# Editing a minibinder against RecX

The target was the regulatory protein RecX from Azospirillum.

Target sequence: MTEAVEDCRRKFADLVKLNGISSKYIERDTERRILEDGVVRCGLTLEEARGVMRCVADDYDLVFESETDRRIRQVLDKHAGKKGKIGKKQFNQTASILRDFSNDSISEEEARRHIKRIMTDNGWQPKRAGLIPTKRWYRKIET

Starting binder: NIIKIMALIFLVKLRIKIFKKRKKLKKKLDKYEKSGDKKKAKKTKKQLKKAKKIKDKVFDDMREVVFQ

Predicted structure:
Amino acid sequence: MTEAVEDCRRKFADLVKLNGISSKYIERDTERRILEDGVVRCGLTLEEARGVMRCVADDYDLVFESETDRRIRQVLDKHAGKKGKIGKKQFNQTASILRDFSNDSISEEEARRHIKRIMTDNGWQPKRAGLIPTKRWYRKIET
Amino acid sequence: NIIKIMALIFLVKLRIKIFKKRKKLKKKLDKYEKSGDKKKAKKTKKQLKKAKKIKDKVFDDMREVVFQ
């Protein structure tokens, strides 16, 4: 590895670290823009850029929104089963798990919006809940 | 170099400020959506878009300093 390439890889790693200072939770659009800089500015392959990001993330306990969403989709898939329906209790439990994955970097309301988005993207439906069973508990979540 | 480091410290402080502002706006949006105040919710969404543009500009500035 040449000195110029090594210097640029170091600068790229520094950019990742700096973006993690204010919040350890890295949003999808921020991740994409960082990866683009590694490829465009440093001539890294996408795989090399992702490797550097992974190393920094492991060292600094950074969490990527794309990774938490993937893990949460797996949990929701298990809850949905063949019927594709998720109850209020399961939804709230999943929101707690998402916050745990994010090291509490996102709010409960942000977690609920993310889960509803994932459910919508995968065609999963809420179950009715309450004394008079309705879907209001789910409908009121704004996405 | 000292000038580069001072610029990065300033930009990190701005990043922290804008993330705190975005967090406050997200709480406001949640409050207005729960209360059904569609007018205030729409206004808050516009404020979040503006705050996101500032976040993106701070990111761009940090990137330019880092890669100098």
């Amino acid at each position: 590895m040449t000195e110029a390439v090594e210097d640029c890889r170091r600068k790229f790693a520094d950019l990742v670290k700096l973006n993690g200072i204010s919040s350890k939770y890295i949003e999808r659009d921020t991740e994409r823009r960082i990866l683009e800089d590694g490829v465009v500015r440093c001539g890294l392959t996408l795989e090399e850029a992702r490797g550097v990001m992974r190393c920094v993330a492991d060292d600094y306990d950074l969490v990527f929104e794309s990774e938490t969403d993937r893990r949460i989709r797996q949990v929701l898939d298990k809850h949905a089963g063949k019927k594709g329906k998720i109850g209020k209790k399961q939804f709230n439990q999943t929101a707690s798990i998402l916050r745990d994955f994010s090291n509490d970097s996102i709010s409960e309301e942000e977690a609920r919006r993310h889960i509803k988005r994932i459910m919508t993207d995968n065609g999963w439906q809420p179950k009715r809940a309450g004394l008079i069973p309705t879907k209001r508990w789910y409908r009121k979540i704004e996405t | 170099n000292i000038i580069k480091i001072m610029a990065l410290i300033f930009l990190v402080k701005l990043r922290i400020k804008i993330f705190k502002k975005r967090k406050k706006l997200k709480k406001k949006l949640d409050k207005y959506e729960k209360s059904g105040d569609k007018k205030k919710a729409k206004k808050t969404k516009k404020q979040l878009k503006k705050a996101k543009k500032i976040k993106d500009k701070v990111f761009d500035d940090m990137r330019e300093v880092v890669f100098q």

Every complex described here was modeled, and every binding outcome is a prediction rather than a measurement.

## 1. K4Q+V66R

K4Q+V66R greatly underperformed the starting design in silico. Binder V66, on the second helix, had rested against target K11 and L15. Arginine formed a salt bridge with target D14, but left L15 and brought positive charge near R10 and K11. That mismatch may have outweighed the removal of binder K4's charge from beside target K11.

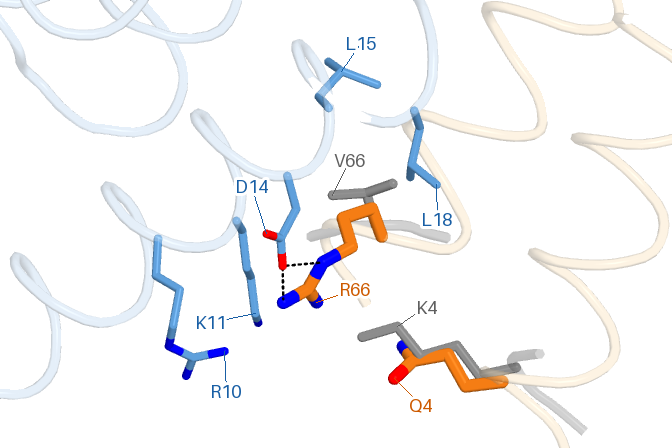
V66R+K4Q near target R10, K11, D14 and L15, with old side chains gray, new ones orange and target residues blue. Here and below, any dashes link polar atoms that lie close in one sampled model; the text counts only contacts that most of the models share.

## 2. K55M+F59P

By the model, K55M+F59P was far less likely to bind than the start, and it could not be placed reliably. Binder K55 had formed salt bridges with target E27 and D29, while F59 lay against N19, R33 and I34. Methionine cannot pair with those acids, and proline probably disrupted the second helix.

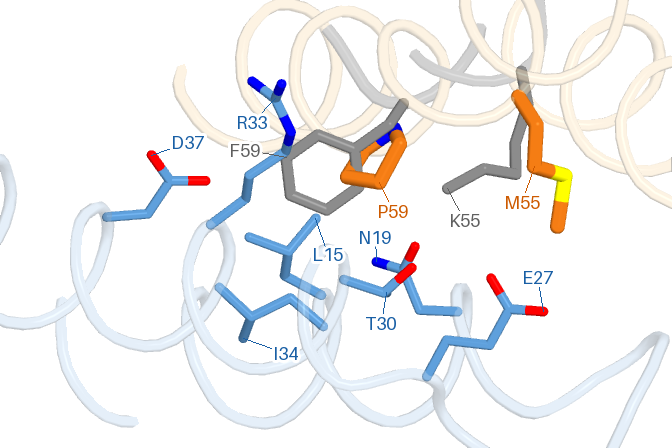
F59P+K55M with target N19, E27, R33 and I34.

## 3. M62A+R63K

M62A+R63K was a much poorer predicted binder than the start. Alanine only grazed target L18, which binder M62 had covered, and binder L8 lost its contact there too. Lysine kept R63's salt bridge to target D37 and stayed near the positive R41. Lost hydrophobic packing at L18 was a plausible cause, though the edits were not separated.

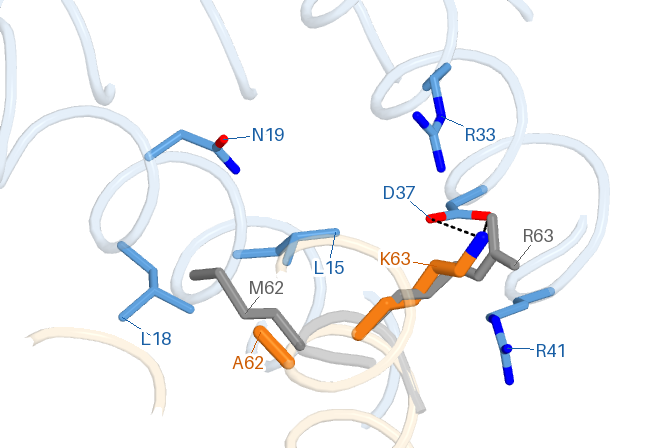
R63K+M62A with target L15, L18, D37 and R41.

## 4. F19H+F59V

F19H+F59V outperformed the start in silico and became the working design. On the first helix, binder F19 had touched target S23. Histidine kept that contact and added a hydrogen bond to the backbone of S22, plausibly a better match for this polar loop.

Valine only brushed target N19, T30 and R33, giving up the fuller packing of binder F59. Meanwhile, binder R63 gained a hydrogen bond to the backbone of target R33 and a salt bridge with E36. Either edit could have supplied the benefit.

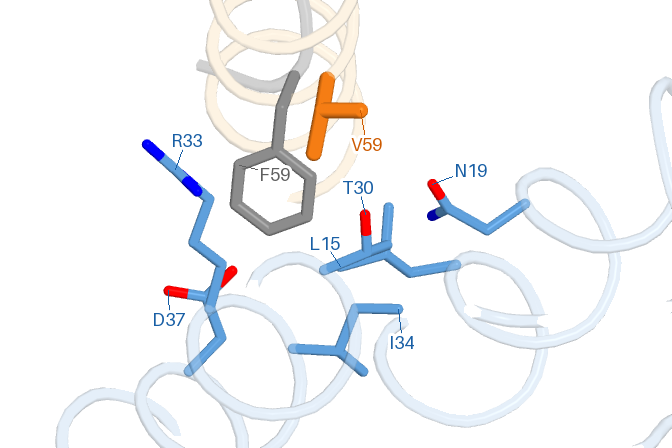
F59V with target N19, T30, R33 and I34.

## 5. K27D+E33R

K27D+E33R scored level with the working design in the model and was set aside. Binder position 27 had no lasting target contact either way. At binder position 33, arginine replaced a glutamate near the acidic target E109 and formed a salt bridge with E142. It also approached the positive R113, which may have canceled the gain.

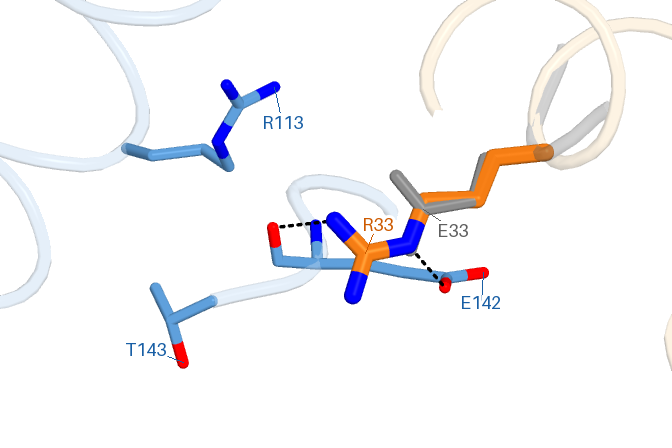
E33R with target R113 and E142, the old binder laid onto the new pose.

## 6. I16V+E33S

I16V+E33S was about as good a predicted binder as the working design and was not adopted. Valine preserved binder I16's contact with target S22. Serine removed binder E33's charge from beside target E109, but also lost touch with the target. Neither the extra methyl group nor the glutamate appeared essential.

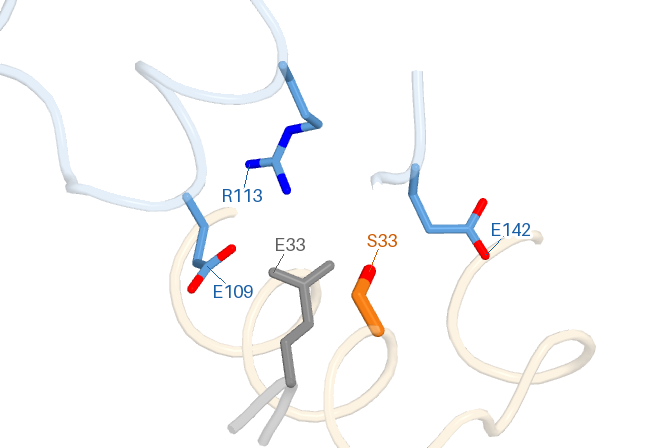
E33S with target E109, R113 and E142.

## 7. I16Y+R63Y

I16Y+R63Y scored far below the working design, and the model found no dependable arrangement for the complex. Binder I16 had sat against target S22, while R63 had touched L15 and R33 and paired with E36 and D37. Tyrosine cannot form those salt bridges, and its rigid ring may have crowded either site.

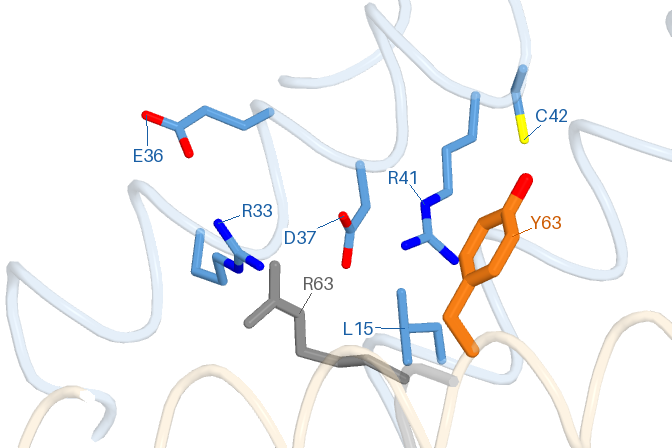
R63Y with target L15, R33, E36 and D37.

## 8. K27E+E33R

K27E+E33R matched the working design in silico and was not kept. Binder position 27 again made no persistent contact. The new arginine once more paired with target E142 close to R113, while binder D30 lost its hydrogen bonds to the backbone of target E108 and E109. The exchange looked roughly even.

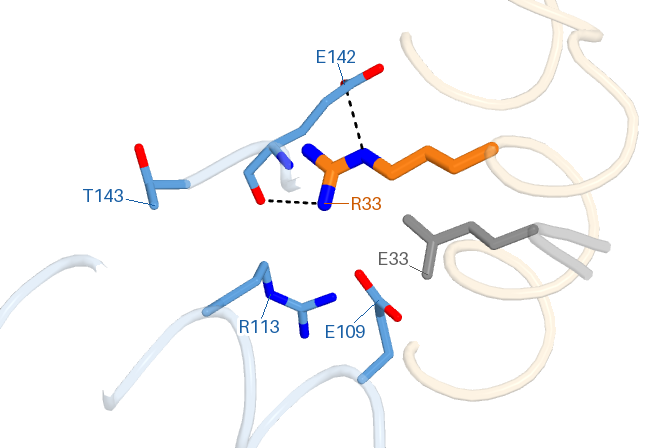
E33R among target E109, R113 and E142.

## 9. I54E+V59F

I54E+V59F was a poorer predicted binder than the working design. The restored phenylalanine lay against target L15, N19, R33 and I34, a fuller contact than valine's. However, binder R63 lost its hydrogen bond to the backbone of target R33 and sat near R41 again, suggesting that the ring left it less favorably placed. Binder position 54 stayed off the interface, but exchanging isoleucine for a charge could have unsettled the binder's own fold.

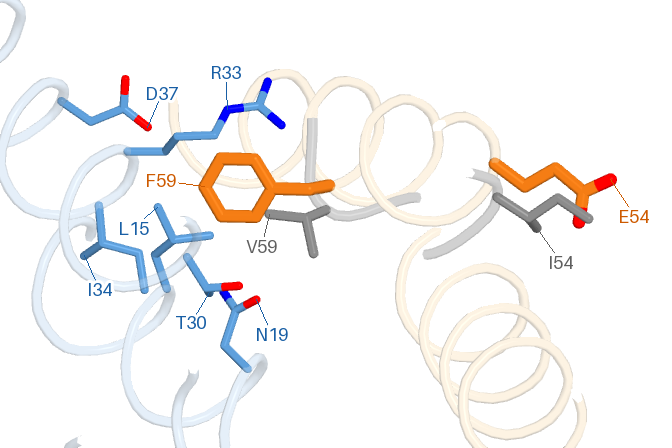
V59F+I54E with target L15, N19, R33 and I34.

## 10. R15F+E33Q

The model rated R15F+E33Q less likely to bind than the working design. Binder R15 had hydrogen-bonded to target N19 and touched S22. Phenylalanine lay against N19 and I21, but its ring could not supply that bond. Binder Q33 gained a hydrogen bond to target E109. Since earlier variants had tolerated edits at position 33, position 15 seemed the likelier source of the decline.

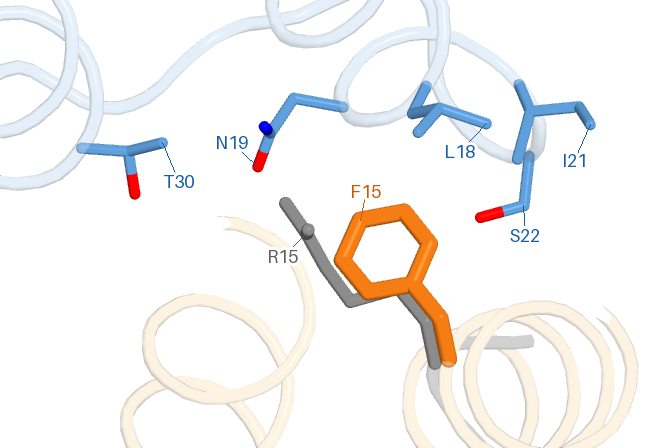
R15F with target N19, I21 and S22.

## 11. D30R+F67V

D30R+F67V underperformed the working design by a wide margin in silico, with no trustworthy binding geometry. Binder D30 had hydrogen-bonded to target S107 and the backbone of E108 and E109. Binder F67 had nestled among target C8, K11, F12, L15, D37, R41 and C42. Valine was probably too small for this pocket, and arginine could not accept hydrogen bonds as aspartate did.

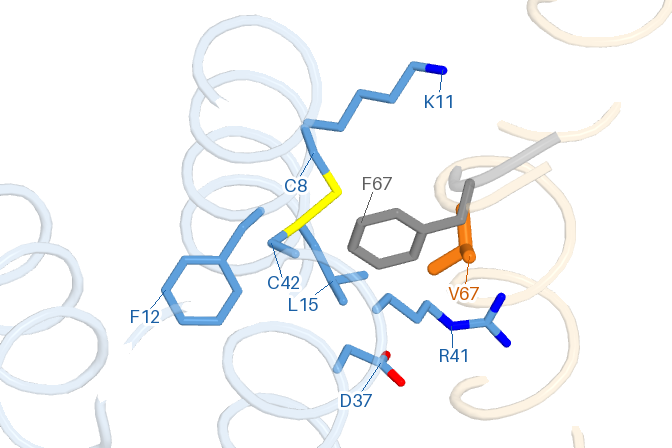
F67V with target C8, F12, L15 and C42, the variant laid onto the earlier design's pose.

## 12. R15Q+R63S

R15Q+R63S was a better predicted binder and became the new working design, retaining F19H+F59V. Binder Q15 hydrogen-bonded to both target N19 and S22, where arginine had bonded only to N19.

Binder S63 gave up the salt bridges to target E36 and D37, but kept contact with L15 and hydrogen-bonded to D37 and R41. A small, neutral hydroxyl may suit this mixed-charge patch because it can engage both signs without repelling target R33. Elsewhere, binder D30 gained a salt bridge with target R113, and binder H19 lost its backbone hydrogen bond to target S22. The two edits' contributions could not be separated.

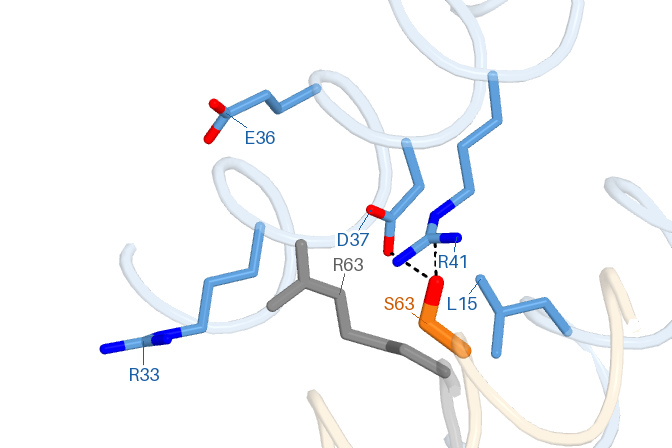
R63S with target L15, R33, D37 and R41.

## 13. K13L+E33R

K13L+E33R left the modeled likelihood of binding about unchanged and was dropped. Binder position 13 remained out of contact. The new arginine paired with target E142 near R113, but binder K45 lost its own salt bridge to E142, so one partner seemed simply to replace another.

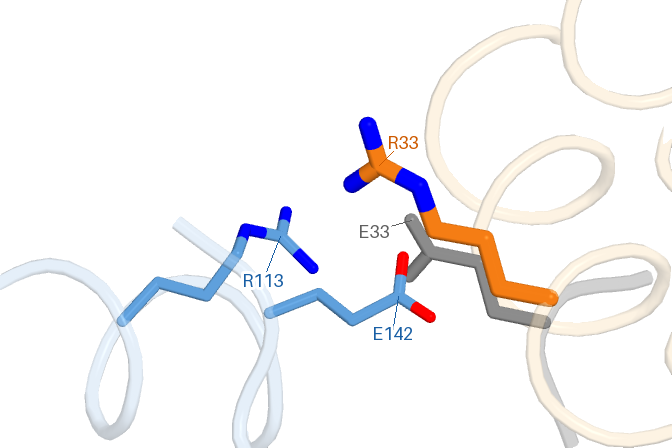
E33R with target R113 and E142.

## 14. D56E+F67E

D56E+F67E scored below the working design in the model. Binder E56 kept the aspartate's salt bridge to target R33 but came near the acidic D29. Binder E67 still touched target R41 and C42 and made a backbone hydrogen bond to K11, but lost the ring's contacts with C8, F12 and L15. Vacating that hydrophobic pocket was probably the greater cost.

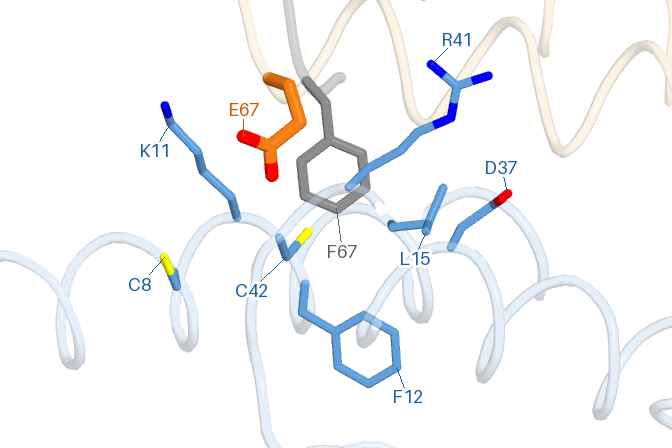
F67E with target C8, F12, L15, R41 and C42.

## 15. M62L+V66Q

M62L+V66Q performed on a par with the working design in silico and was not carried forward. Leucine covered target L15 and L18 as binder M62 had. Glutamine retained binder V66's contacts with target K11 and L15 and added a hydrogen bond to the K11 backbone. Unlike the earlier alanine and arginine, these residues preserved the packing without adding charge, which may explain why they were tolerated.

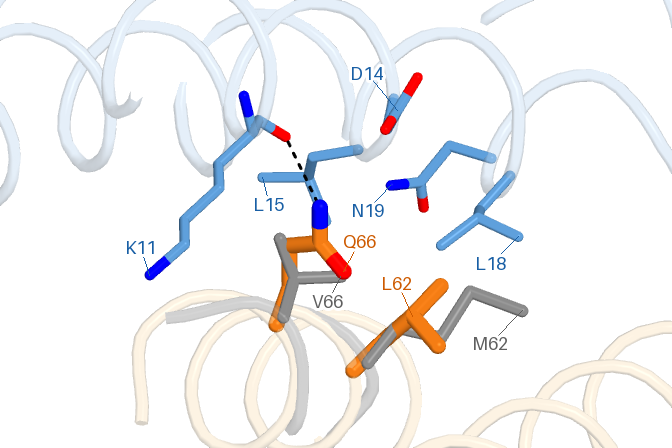
V66Q+M62L with target K11, L15 and L18.

## 16. F10Y+E33R

F10Y+E33R was neither a better nor a poorer predicted binder than the working design and was left out. Neither ring at binder position 10 engaged the target. Arginine again took over the salt bridge to target E142 from binder K45 while approaching target R113, with no evident net benefit.

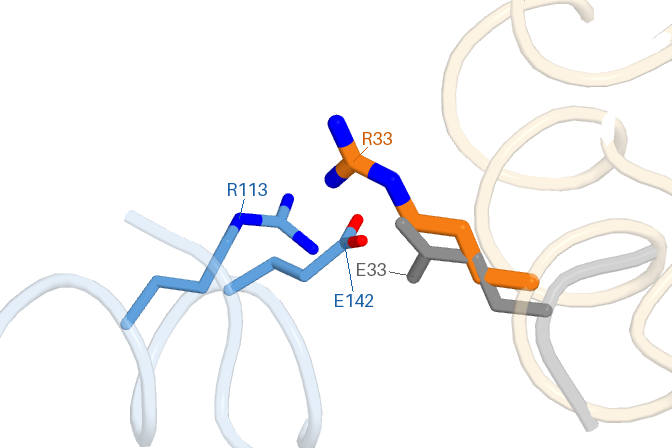
E33R beside target R113 and E142.

## The resulting design

The best design was variant 12, carrying R15Q+F19H+F59V+R63S. It was a far better predicted binder than the start, and its interface was modeled with confidence.

Final binder: NIIKIMALIFLVKLQIKIHKKRKKLKKKLDKYEKSGDKKKAKKTKKQLKKAKKIKDKVVDDMSEVVFQ

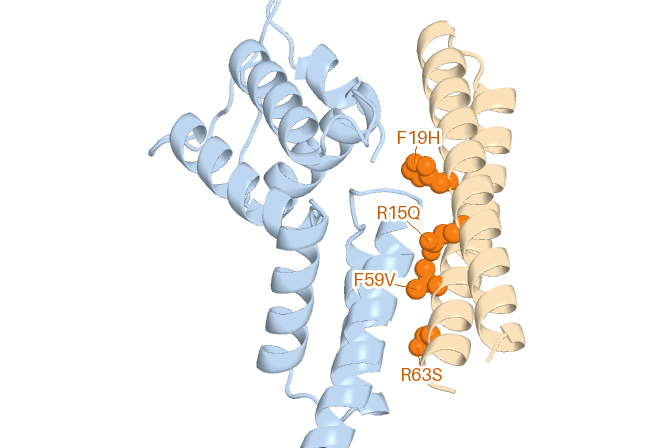
The final complex, with the target pale blue, the binder pale orange and side chains that differ from the start as orange spheres.

## What the predictions favored

Because edits came in pairs, preferences at single positions remained inferences. The predictions favored hydrophobic packing at the end of the binder's second helix: phenylalanine at 67 for the pocket around target C8, F12 and C42, methionine or leucine at 62 over target L15 and L18, and uncharged valine or glutamine at 66 beside target K11.

Neutral polar residues were favored at binder 15 and 19, with glutamine and histidine facing target N19, S22 and S23. Compact side chains suited the second helix's middle, with valine at 59 and serine at 63, the latter bonding to target D37 and R41. Salt bridges completed the modeled interface: binder R22 and K55 met target E27, binder K26 met E110, binder D30 met R113, and binder D56 and D60 met target R33.

The predictions argued against proline within the second helix, alanine at binder 62, positive charge at 66, a small or acidic residue at 67, and aromatic rings at 15, 59 or 63. Variants that altered only binder positions 10, 13, 27 and 33 brought no predicted gain.